The binder covered a mostly helical face of an anti-anti-sigma factor from Streptomycetaceae, where hydrophobic side chains lay beside charged residues and a rim of loops. The binder was a 119-residue nanobody. All structures and binding effects described here were computed, and none was measured.

Target sequence, possibly one domain of the protein: MPTPNADRPLRITTLTTPTPARVLHLAGEADYTSHHQLRMALAAALHDRPPLLVLDLSDLEFCDSTFLAELFRARSKAPGVPLVLATPGPQVRRLLDITGADQILTVTDSVPAAIEHHVMHIPEQHKHSTGDQLEP

Starting nanobody: QVQLVESGGGLVQPGGSLRLSCAASGSIFELLLMGWYRQAPGEQRESVASMLVFTVPIYADSVKGRFTISRDNAKNTVALQMNSLKPEDTAVYYCHALYFSRDGDYDYWGQGTQVTVSS

Predicted structure:
């Protein structure tokens, strides 16, 4: 079994935004030892089927196959909820590229870009009082 | 250590069917990608069908509509149902899997199983 680098455990935080998008900030390292934590956080975030789930990966320093498997598992259990990866670092980007996962998962350069991307691709959107689009 | 074991190859007439199976042993985690490659004599190994865990399959154009890949993600098994077989499907078929970890990238191959389609 692979073992994690023990100095950066996975931390998952729900971010408050002015939009109905659900945003999770992931920090540290996501590997086999944290897969249950990730699975539970994704299930909780998707339980009420938000219009968009964004994973802010800007502070995620490492991921392995277990991370991607958990993303695909969550996506398959909530197929009507778009899942967007924002700001993956170089190691995460490399993994997405060599596996072809970037052909299945939408990747953006920022959380505001993820929200903007989703809004532009909705044919009809329920109006929001503020924060329809965030800028970096 | 993960080992891939294929079965189900053999000799079949054109238009016939075969089912290949592959099981990963020694793994307690879900493999990210499982699939099948084939290699005919004197040719390069080519992808036939593949499936990322919890996603839809991808097929080579030459087999689309005739072959069906399926996997049991929890057991790390994959099968290839091959229908309407043609002589050009004759090849050694290899089970393939990918897993990426902190300790390295693991690209696993089975030993291969021969499929021969001839009159």
């Amino acid at each position: 079994m692979p073992t994690p680098n023990a100095d950066r455990p996975l931390r998952i935080t729900t971010l408050t935004t002015p939009t109905p998008a659900r945003v999770l900030h992931l920090a540290g390292e996501a590997d086999y030892t944290s897969h249950h934590q990730l699975r539970m956080a994704l299930a909780a975030a998707l339980h009420d089927r938000p219009p968009l789930l964004v994973l802010d990966l800007s502070d995620l320093e490492f991921c392995d196959s277990t991370f991607l498997a958990e993303l695909f598992r969550a996506r398959s259990k909530a197929p009507g909820v778009p899942l967007v990866l924002a700001t993956p670092g170089p190691q995460v980007r490399r993994l997405l590229d060599i596996t072809g996962a970037d052909q299945i998962l939408t990747v953006t350069d920022s959380v505001p870009a993820a929200i903007e991307h989703h809004v532009m691709h909705i044919p009809e959107q329920h109006k929001h009082s503020t924060g329809d689009q965030l800028e970096p | 250590q993960v080992q891939l074991v294929e079965s189900g190859g053999g000799l079949v007439q054109p238009g016939g069917s075969l089912r290949l199976s592959c099981a990963a042993s020694g793994s307690i985690f879900e493999l990210l990608l499982m699939g099948w490659y084939r290699q005919a004599p004197g040719e390069q190994r080519e992808s036939v069908a593949s499936m990322l865990v919890f996603t839809v399959p991808i097929y080579a154009d030459s087999v689309k509509g005739r072959f069906t890949i399926s996997r049991d993600n929890a057991k790390n098994t994959v099968a290839l149902q091959m229908n309407s077989l043609k002589p050009e499907d004759t090849a050694v078929y290899y089970c393939h899997a990918l897993y990426f970890s902190r300790d390295g990238d693991y690209d696993y191959w089975g030993q291969g199983t021969q499929v021969t389609v001839s009159s």

Numbering runs sequentially along each chain and follows no antibody scheme. Every replacement was made in the nanobody, on the running best, which was initially the starting design.

Trial 1, Glu30→Leu/Phe100→Gln/Asp105→Ser, was predicted to be strongly deleterious. In CDR1, Glu30 had formed a salt bridge with target Arg73, as had Asp105 in CDR3 with target Arg94. Phe100 had packed against the target's Leu95, Ile98 and Thr99, its backbone hydrogen-bonding to Ser65. The variant had no reliable pose, and the loss of charge could not be separated from the loss of the ring.

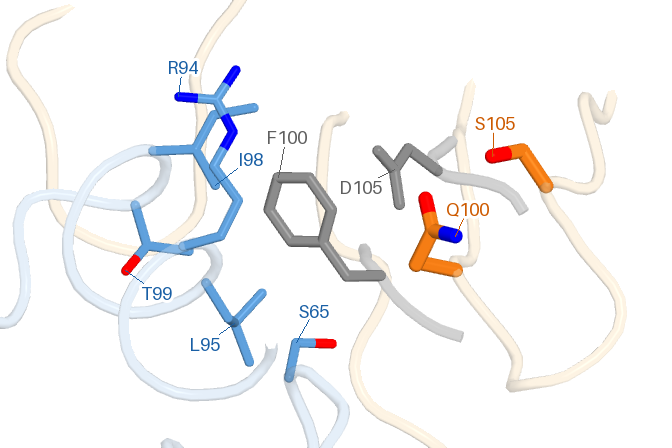
Phe100→Gln/Asp105→Ser near target Ser65, Arg94, Leu95, Ile98 and Thr99, with old side chains gray, new ones orange and target residues blue. Dashes in these pictures mark polar contacts in a single prediction; some don't hold up in repeat predictions, and the text doesn't count them.

In trial 2, Thr55→Phe/Tyr99→Phe/Phe100→Tyr, the modelled interface deteriorated sharply. Thr55 in CDR2 had rested on target Phe72 and Ile104, and Tyr99 on target Ser65. Added bulk at 55 or a hydroxyl at 100 may have fitted poorly, but no dependable pose emerged to show it.

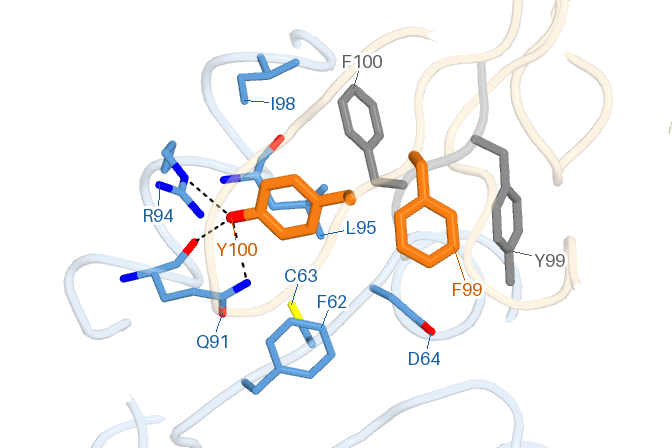
Tyr99→Phe/Phe100→Tyr with target Phe62, Arg94, Leu95 and Ile98.

Trial 3, Val56→Ile, was predicted to be highly deleterious. This CDR2 valine had no steady contact with the target, so the contacts did not explain why one extra carbon left the binder without a convincing placement.

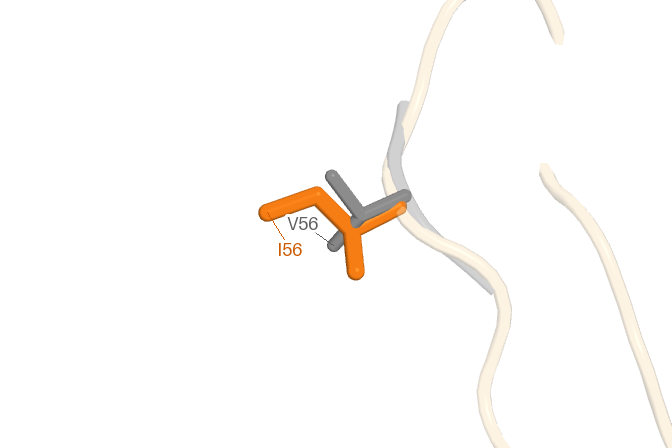
Val56→Ile laid onto the earlier design's pose, with no target residue close enough to draw.

Asp103→Ser, in trial 4, was predicted to be neutral. Neither side chain at this CDR3 position touched the target consistently, suggesting that the charge contributed little. The starting design remained the running best.

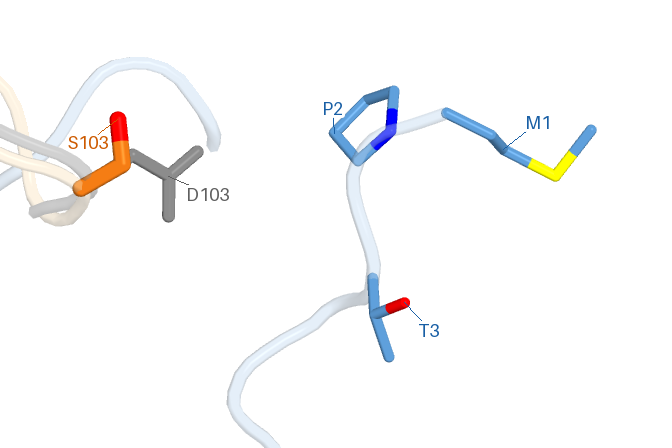
Asp103→Ser with target Met1, Pro2 and Thr3.

With Phe29→His/Leu52→Ile/Val56→Ile in trial 5, the modelled interface improved, and the pose shifted. His29 in CDR1 kept the phenylalanine's packing on target Tyr32, added Thr66, and hydrogen-bonded through its backbone to Ser65. In CDR2, residue 52 moved from target Phe72 to Thr99, while Ile56 reached Phe72. Binder Leu32 gained target Leu95 and Ile98 but left Leu68, and the salt bridge from binder Glu30 to target Arg73 disappeared.

No single replacement could be credited, although the contrast with trial 3 suggested that the effect of Ile56 depended on its companions. All three were carried forward.

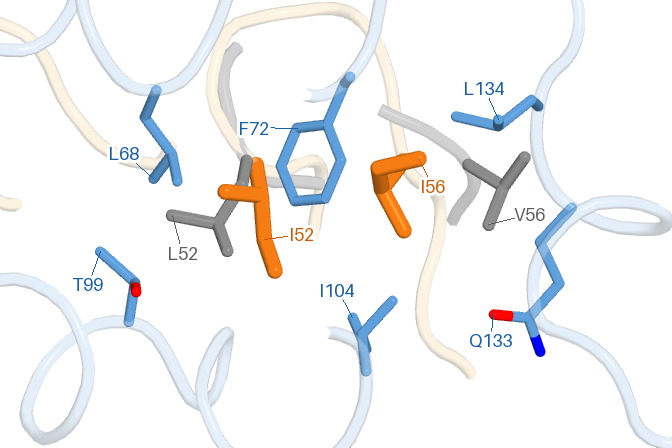
Leu52→Ile/Val56→Ile with target Leu68, Phe72, Thr99 and Ile104, the old binder laid onto the new pose.

Trial 6, Ser101→Thr, was predicted to be beneficial and joined the running best. The serine had only grazed target Phe62, and the threonine had no steady partner, so contacts did not account for the gain. A β-branched side chain may have steadied CDR3.

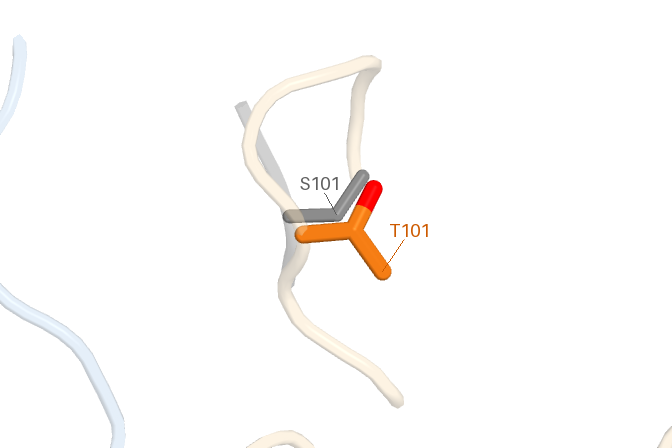
Ser101→Thr, with no target residue near enough to draw.

The modelled interface deteriorated with Asp105→Asn in trial 7. Packing on target Ile98 survived, but the salt bridge to target Arg94 became a hydrogen bond, and binder His29 lost its backbone-to-backbone bond with target Ser65. Since the two side chains are nearly the same shape, the negative charge was probably what mattered.

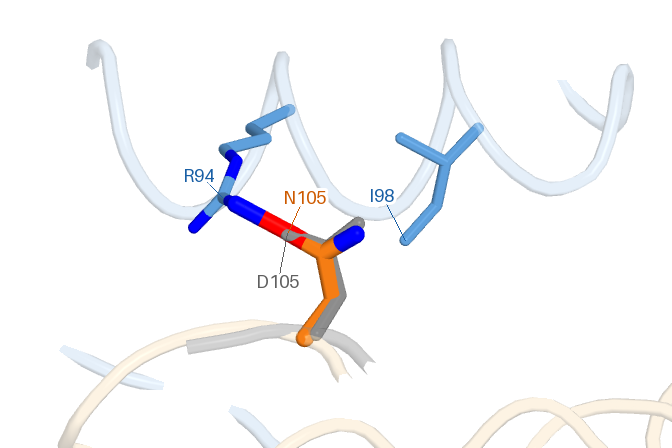
Asp105→Asn beside target Arg94 and Ile98.

In trial 8, Leu32→Val, the modelled interface improved greatly. The shorter CDR1 side chain still packed on target Ser65, Leu95 and Thr99 but gave up Ile98. Binder Phe100 exchanged target Gln91 for Phe62, and the backbone of binder Thr101 gained a hydrogen bond to target Arg94. Less bulk here may have let CDR3 settle more favorably. Val32 was carried forward.

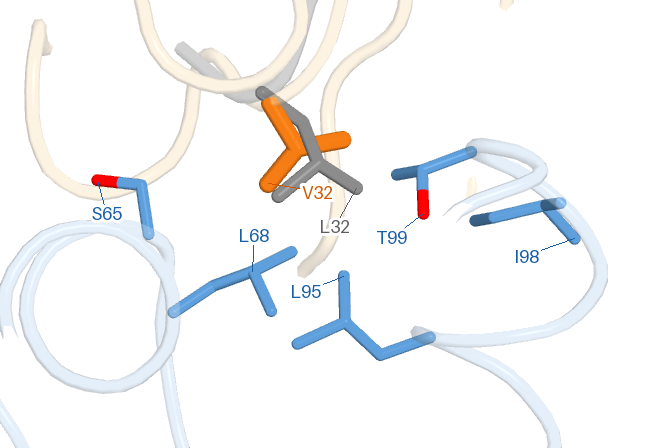
Leu32→Val among target Ser65, Leu68, Leu95, Ile98 and Thr99.

Trial 9, Arg102→Gly, was predicted to be strongly deleterious. From CDR3, the arginine had formed salt bridges with Glu29 and Asp31 in a target loop and lain against Phe62. Glycine offered neither charge nor packing and probably loosened CDR3, and the variant could not be placed with confidence.

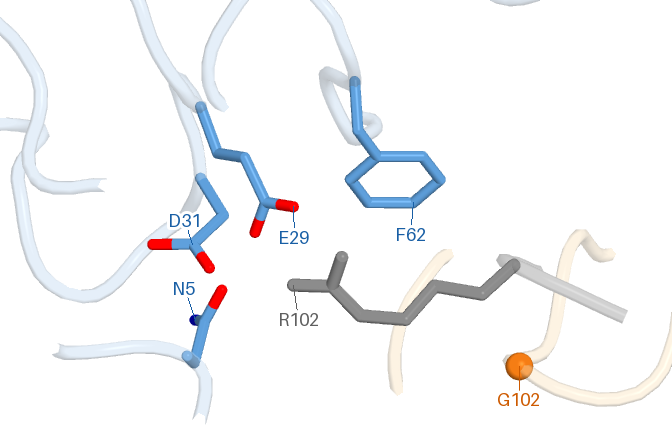
Arg102→Gly laid onto the earlier design's pose, with target Glu29, Asp31 and Phe62.

With Arg102→Asn in trial 10, the modelled interface deteriorated severely, again leaving no reliable pose. A short, neutral amide can form hydrogen bonds, but it apparently could not substitute for a long cation reaching the target's acidic pair.

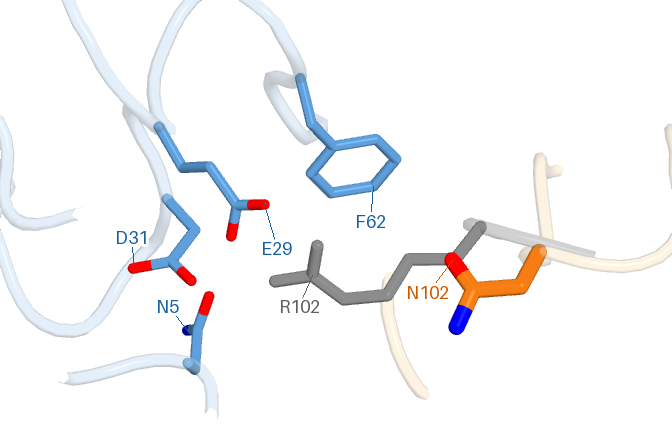
Arg102→Asn laid onto the earlier design's pose, near target Glu29, Asp31 and Phe62.

Val32→Pro, in trial 11, was predicted to be highly deleterious. Proline kept target Ser65 but lost Leu95 and Thr99. Binder Ile28 and Val53 also lost contacts with target Ser65, and binder Phe100 left target Phe62. Proline's constrained backbone may have distorted CDR1 and unsettled the neighboring loops.

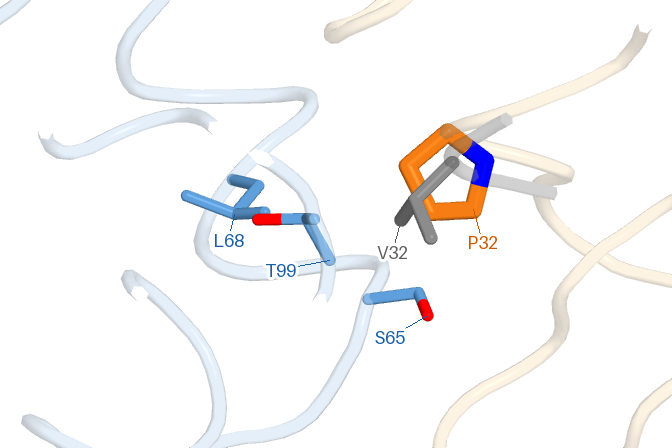
Val32→Pro with target Ser65, Leu68 and Thr99, the old binder laid onto the new pose.

In trial 12, Leu33→Met, the modelled interface was essentially unchanged. The CDR1 leucine had brushed target Ile98 and Thr99, whereas methionine packed on Thr99. The closer contact brought no clear predicted benefit, and Leu33 stayed.

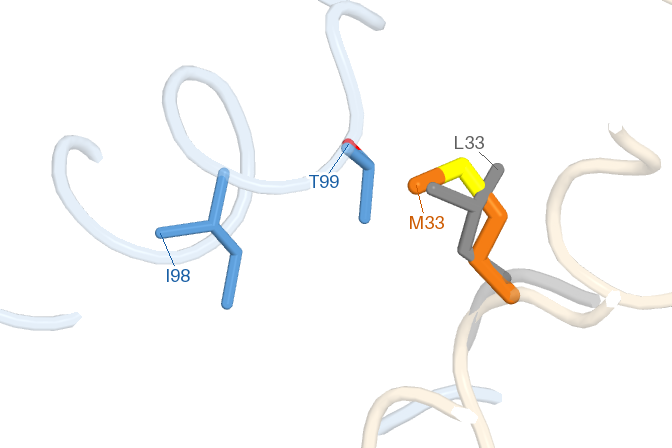
Leu33→Met beside target Ile98 and Thr99.

Trial 13, Val32→Ile, was predicted to be deleterious. Isoleucine kept valine's partners and added target Ile98, and binder Ile52 gained target Ala101. However, binder Phe100 returned from target Phe62 to Gln91, and binder Thr101 lost its bond to target Arg94. This resembled the arrangement with leucine, supporting the inference that extra bulk at 32 displaced CDR3.

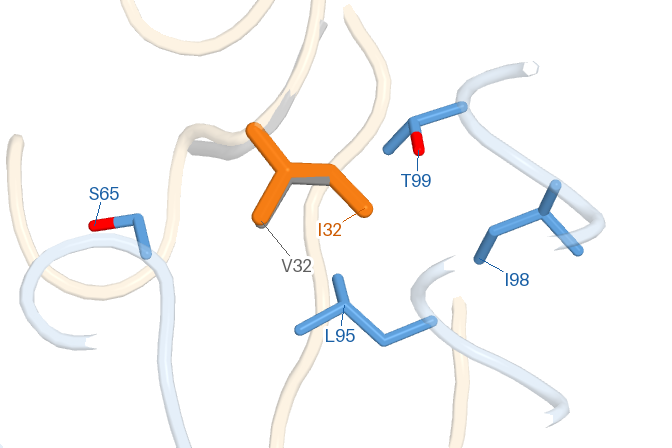
Val32→Ile among target Ser65, Leu95, Ile98 and Thr99.

The modelled interface deteriorated sharply with Arg102→Glu in trial 14, and no trustworthy pose was found. A negative charge in place of the arginine would be expected to repel target Glu29 and Asp31. Glycine and asparagine had also fared badly, so losing arginine was probably damaging enough without any repulsion.

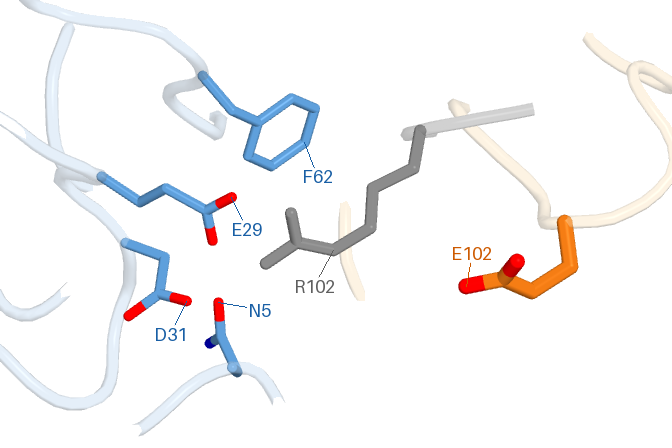
Arg102→Glu laid onto the earlier design's pose, with target Glu29, Asp31 and Phe62.

Phe100→Leu, in trial 15, was predicted to be deleterious. Leucine retained target Leu95 and Ile98 but no longer reached Phe62 or Arg94, and the backbone bond from binder Thr101 to target Arg94 was lost. The broad aromatic ring seemed to span this site in a way that a smaller hydrophobic group could not.

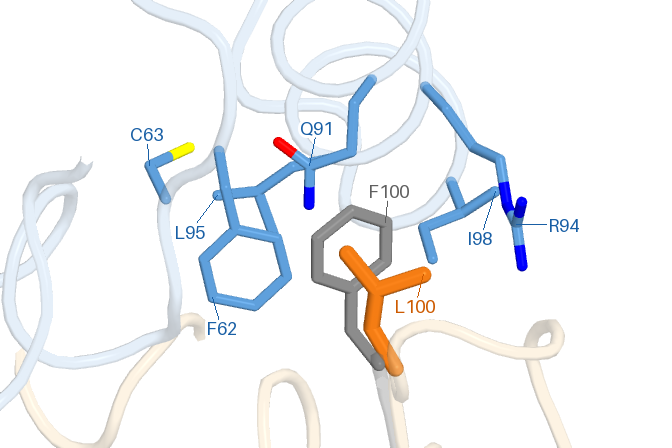
Phe100→Leu with target Phe62, Arg94, Leu95 and Ile98.

In trial 16, Leu31→Asn/Phe100→Tyr/Asp105→Tyr, the modelled interface deteriorated greatly. Residue 31 in CDR1 only skimmed target Ser65 before and after. Tyr100 kept target Phe62, Leu95 and Ile98 and hydrogen-bonded to the backbone of Gln91, but stopped packing on Arg94. Tyr105 packed on and hydrogen-bonded to target Arg94 in place of the salt bridge. Binder Leu33 gained target Thr99, while binder Val53 lost target Phe72 and Thr101 lost its backbone bond. Trial 7 suggested that the missing charge contributed, though no replacement was isolated.

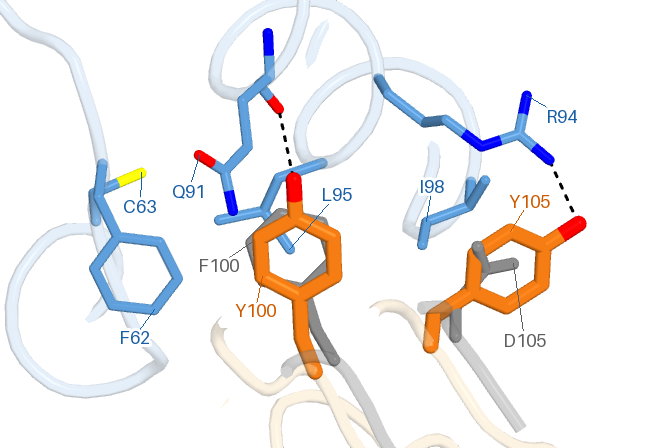
Phe100→Tyr/Asp105→Tyr with target Phe62, Gln91, Arg94, Leu95 and Ile98.

The best design overall came from trial 8 and carried Phe29→His/Leu32→Val/Leu52→Ile/Val56→Ile/Ser101→Thr. Its modelled interface was confidently placed and greatly improved over the start.

Final nanobody: QVQLVESGGGLVQPGGSLRLSCAASGSIHELVLMGWYRQAPGEQRESVASMIVFTIPIYADSVKGRFTISRDNAKNTVALQMNSLKPEDTAVYYCHALYFTRDGDYDYWGQGTQVTVSS

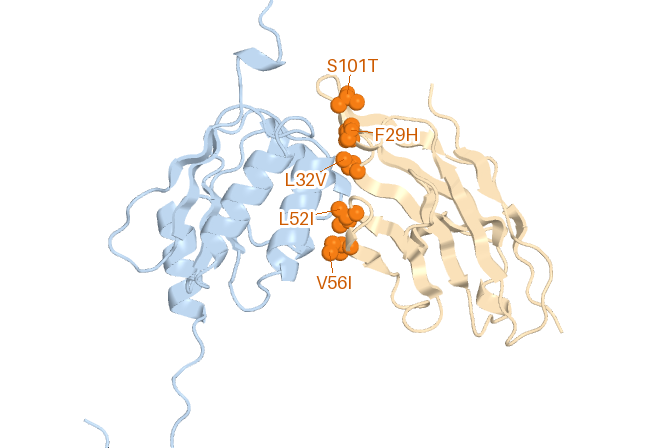
The whole final complex, with the target pale blue, the binder pale orange and side chains that differ from the start as orange spheres.

The predictions favored a binder that covered the target's hydrophobic helical face and matched the charges beside it. In CDR3, that meant arginine at 102 for target Glu29 and Asp31, aspartate at 105 for target Arg94, and phenylalanine at 100 spanning target Phe62, Arg94, Leu95 and Ile98. Threonine was preferred to serine at 101. In CDR1, a compact valine at 32 suited target Ser65, Leu95 and Thr99, while the backbones of binder Ile28 and His29 bonded to Ser65. In CDR2, aliphatic Ile52, Val53, Ile56 and Ile58, with Thr55, covered the patch around target Phe72 and Ile104, although their individual contributions were not established.

The predictions disfavored removing or reversing the charge at binder position 102, neutralizing 105, shrinking 100 to leucine, placing proline or a side chain larger than valine at 32, and introducing Ile56 alone into the starting design. Serine at 103 and methionine at 33 made little difference, and added contacts did not in themselves make a better modelled interface.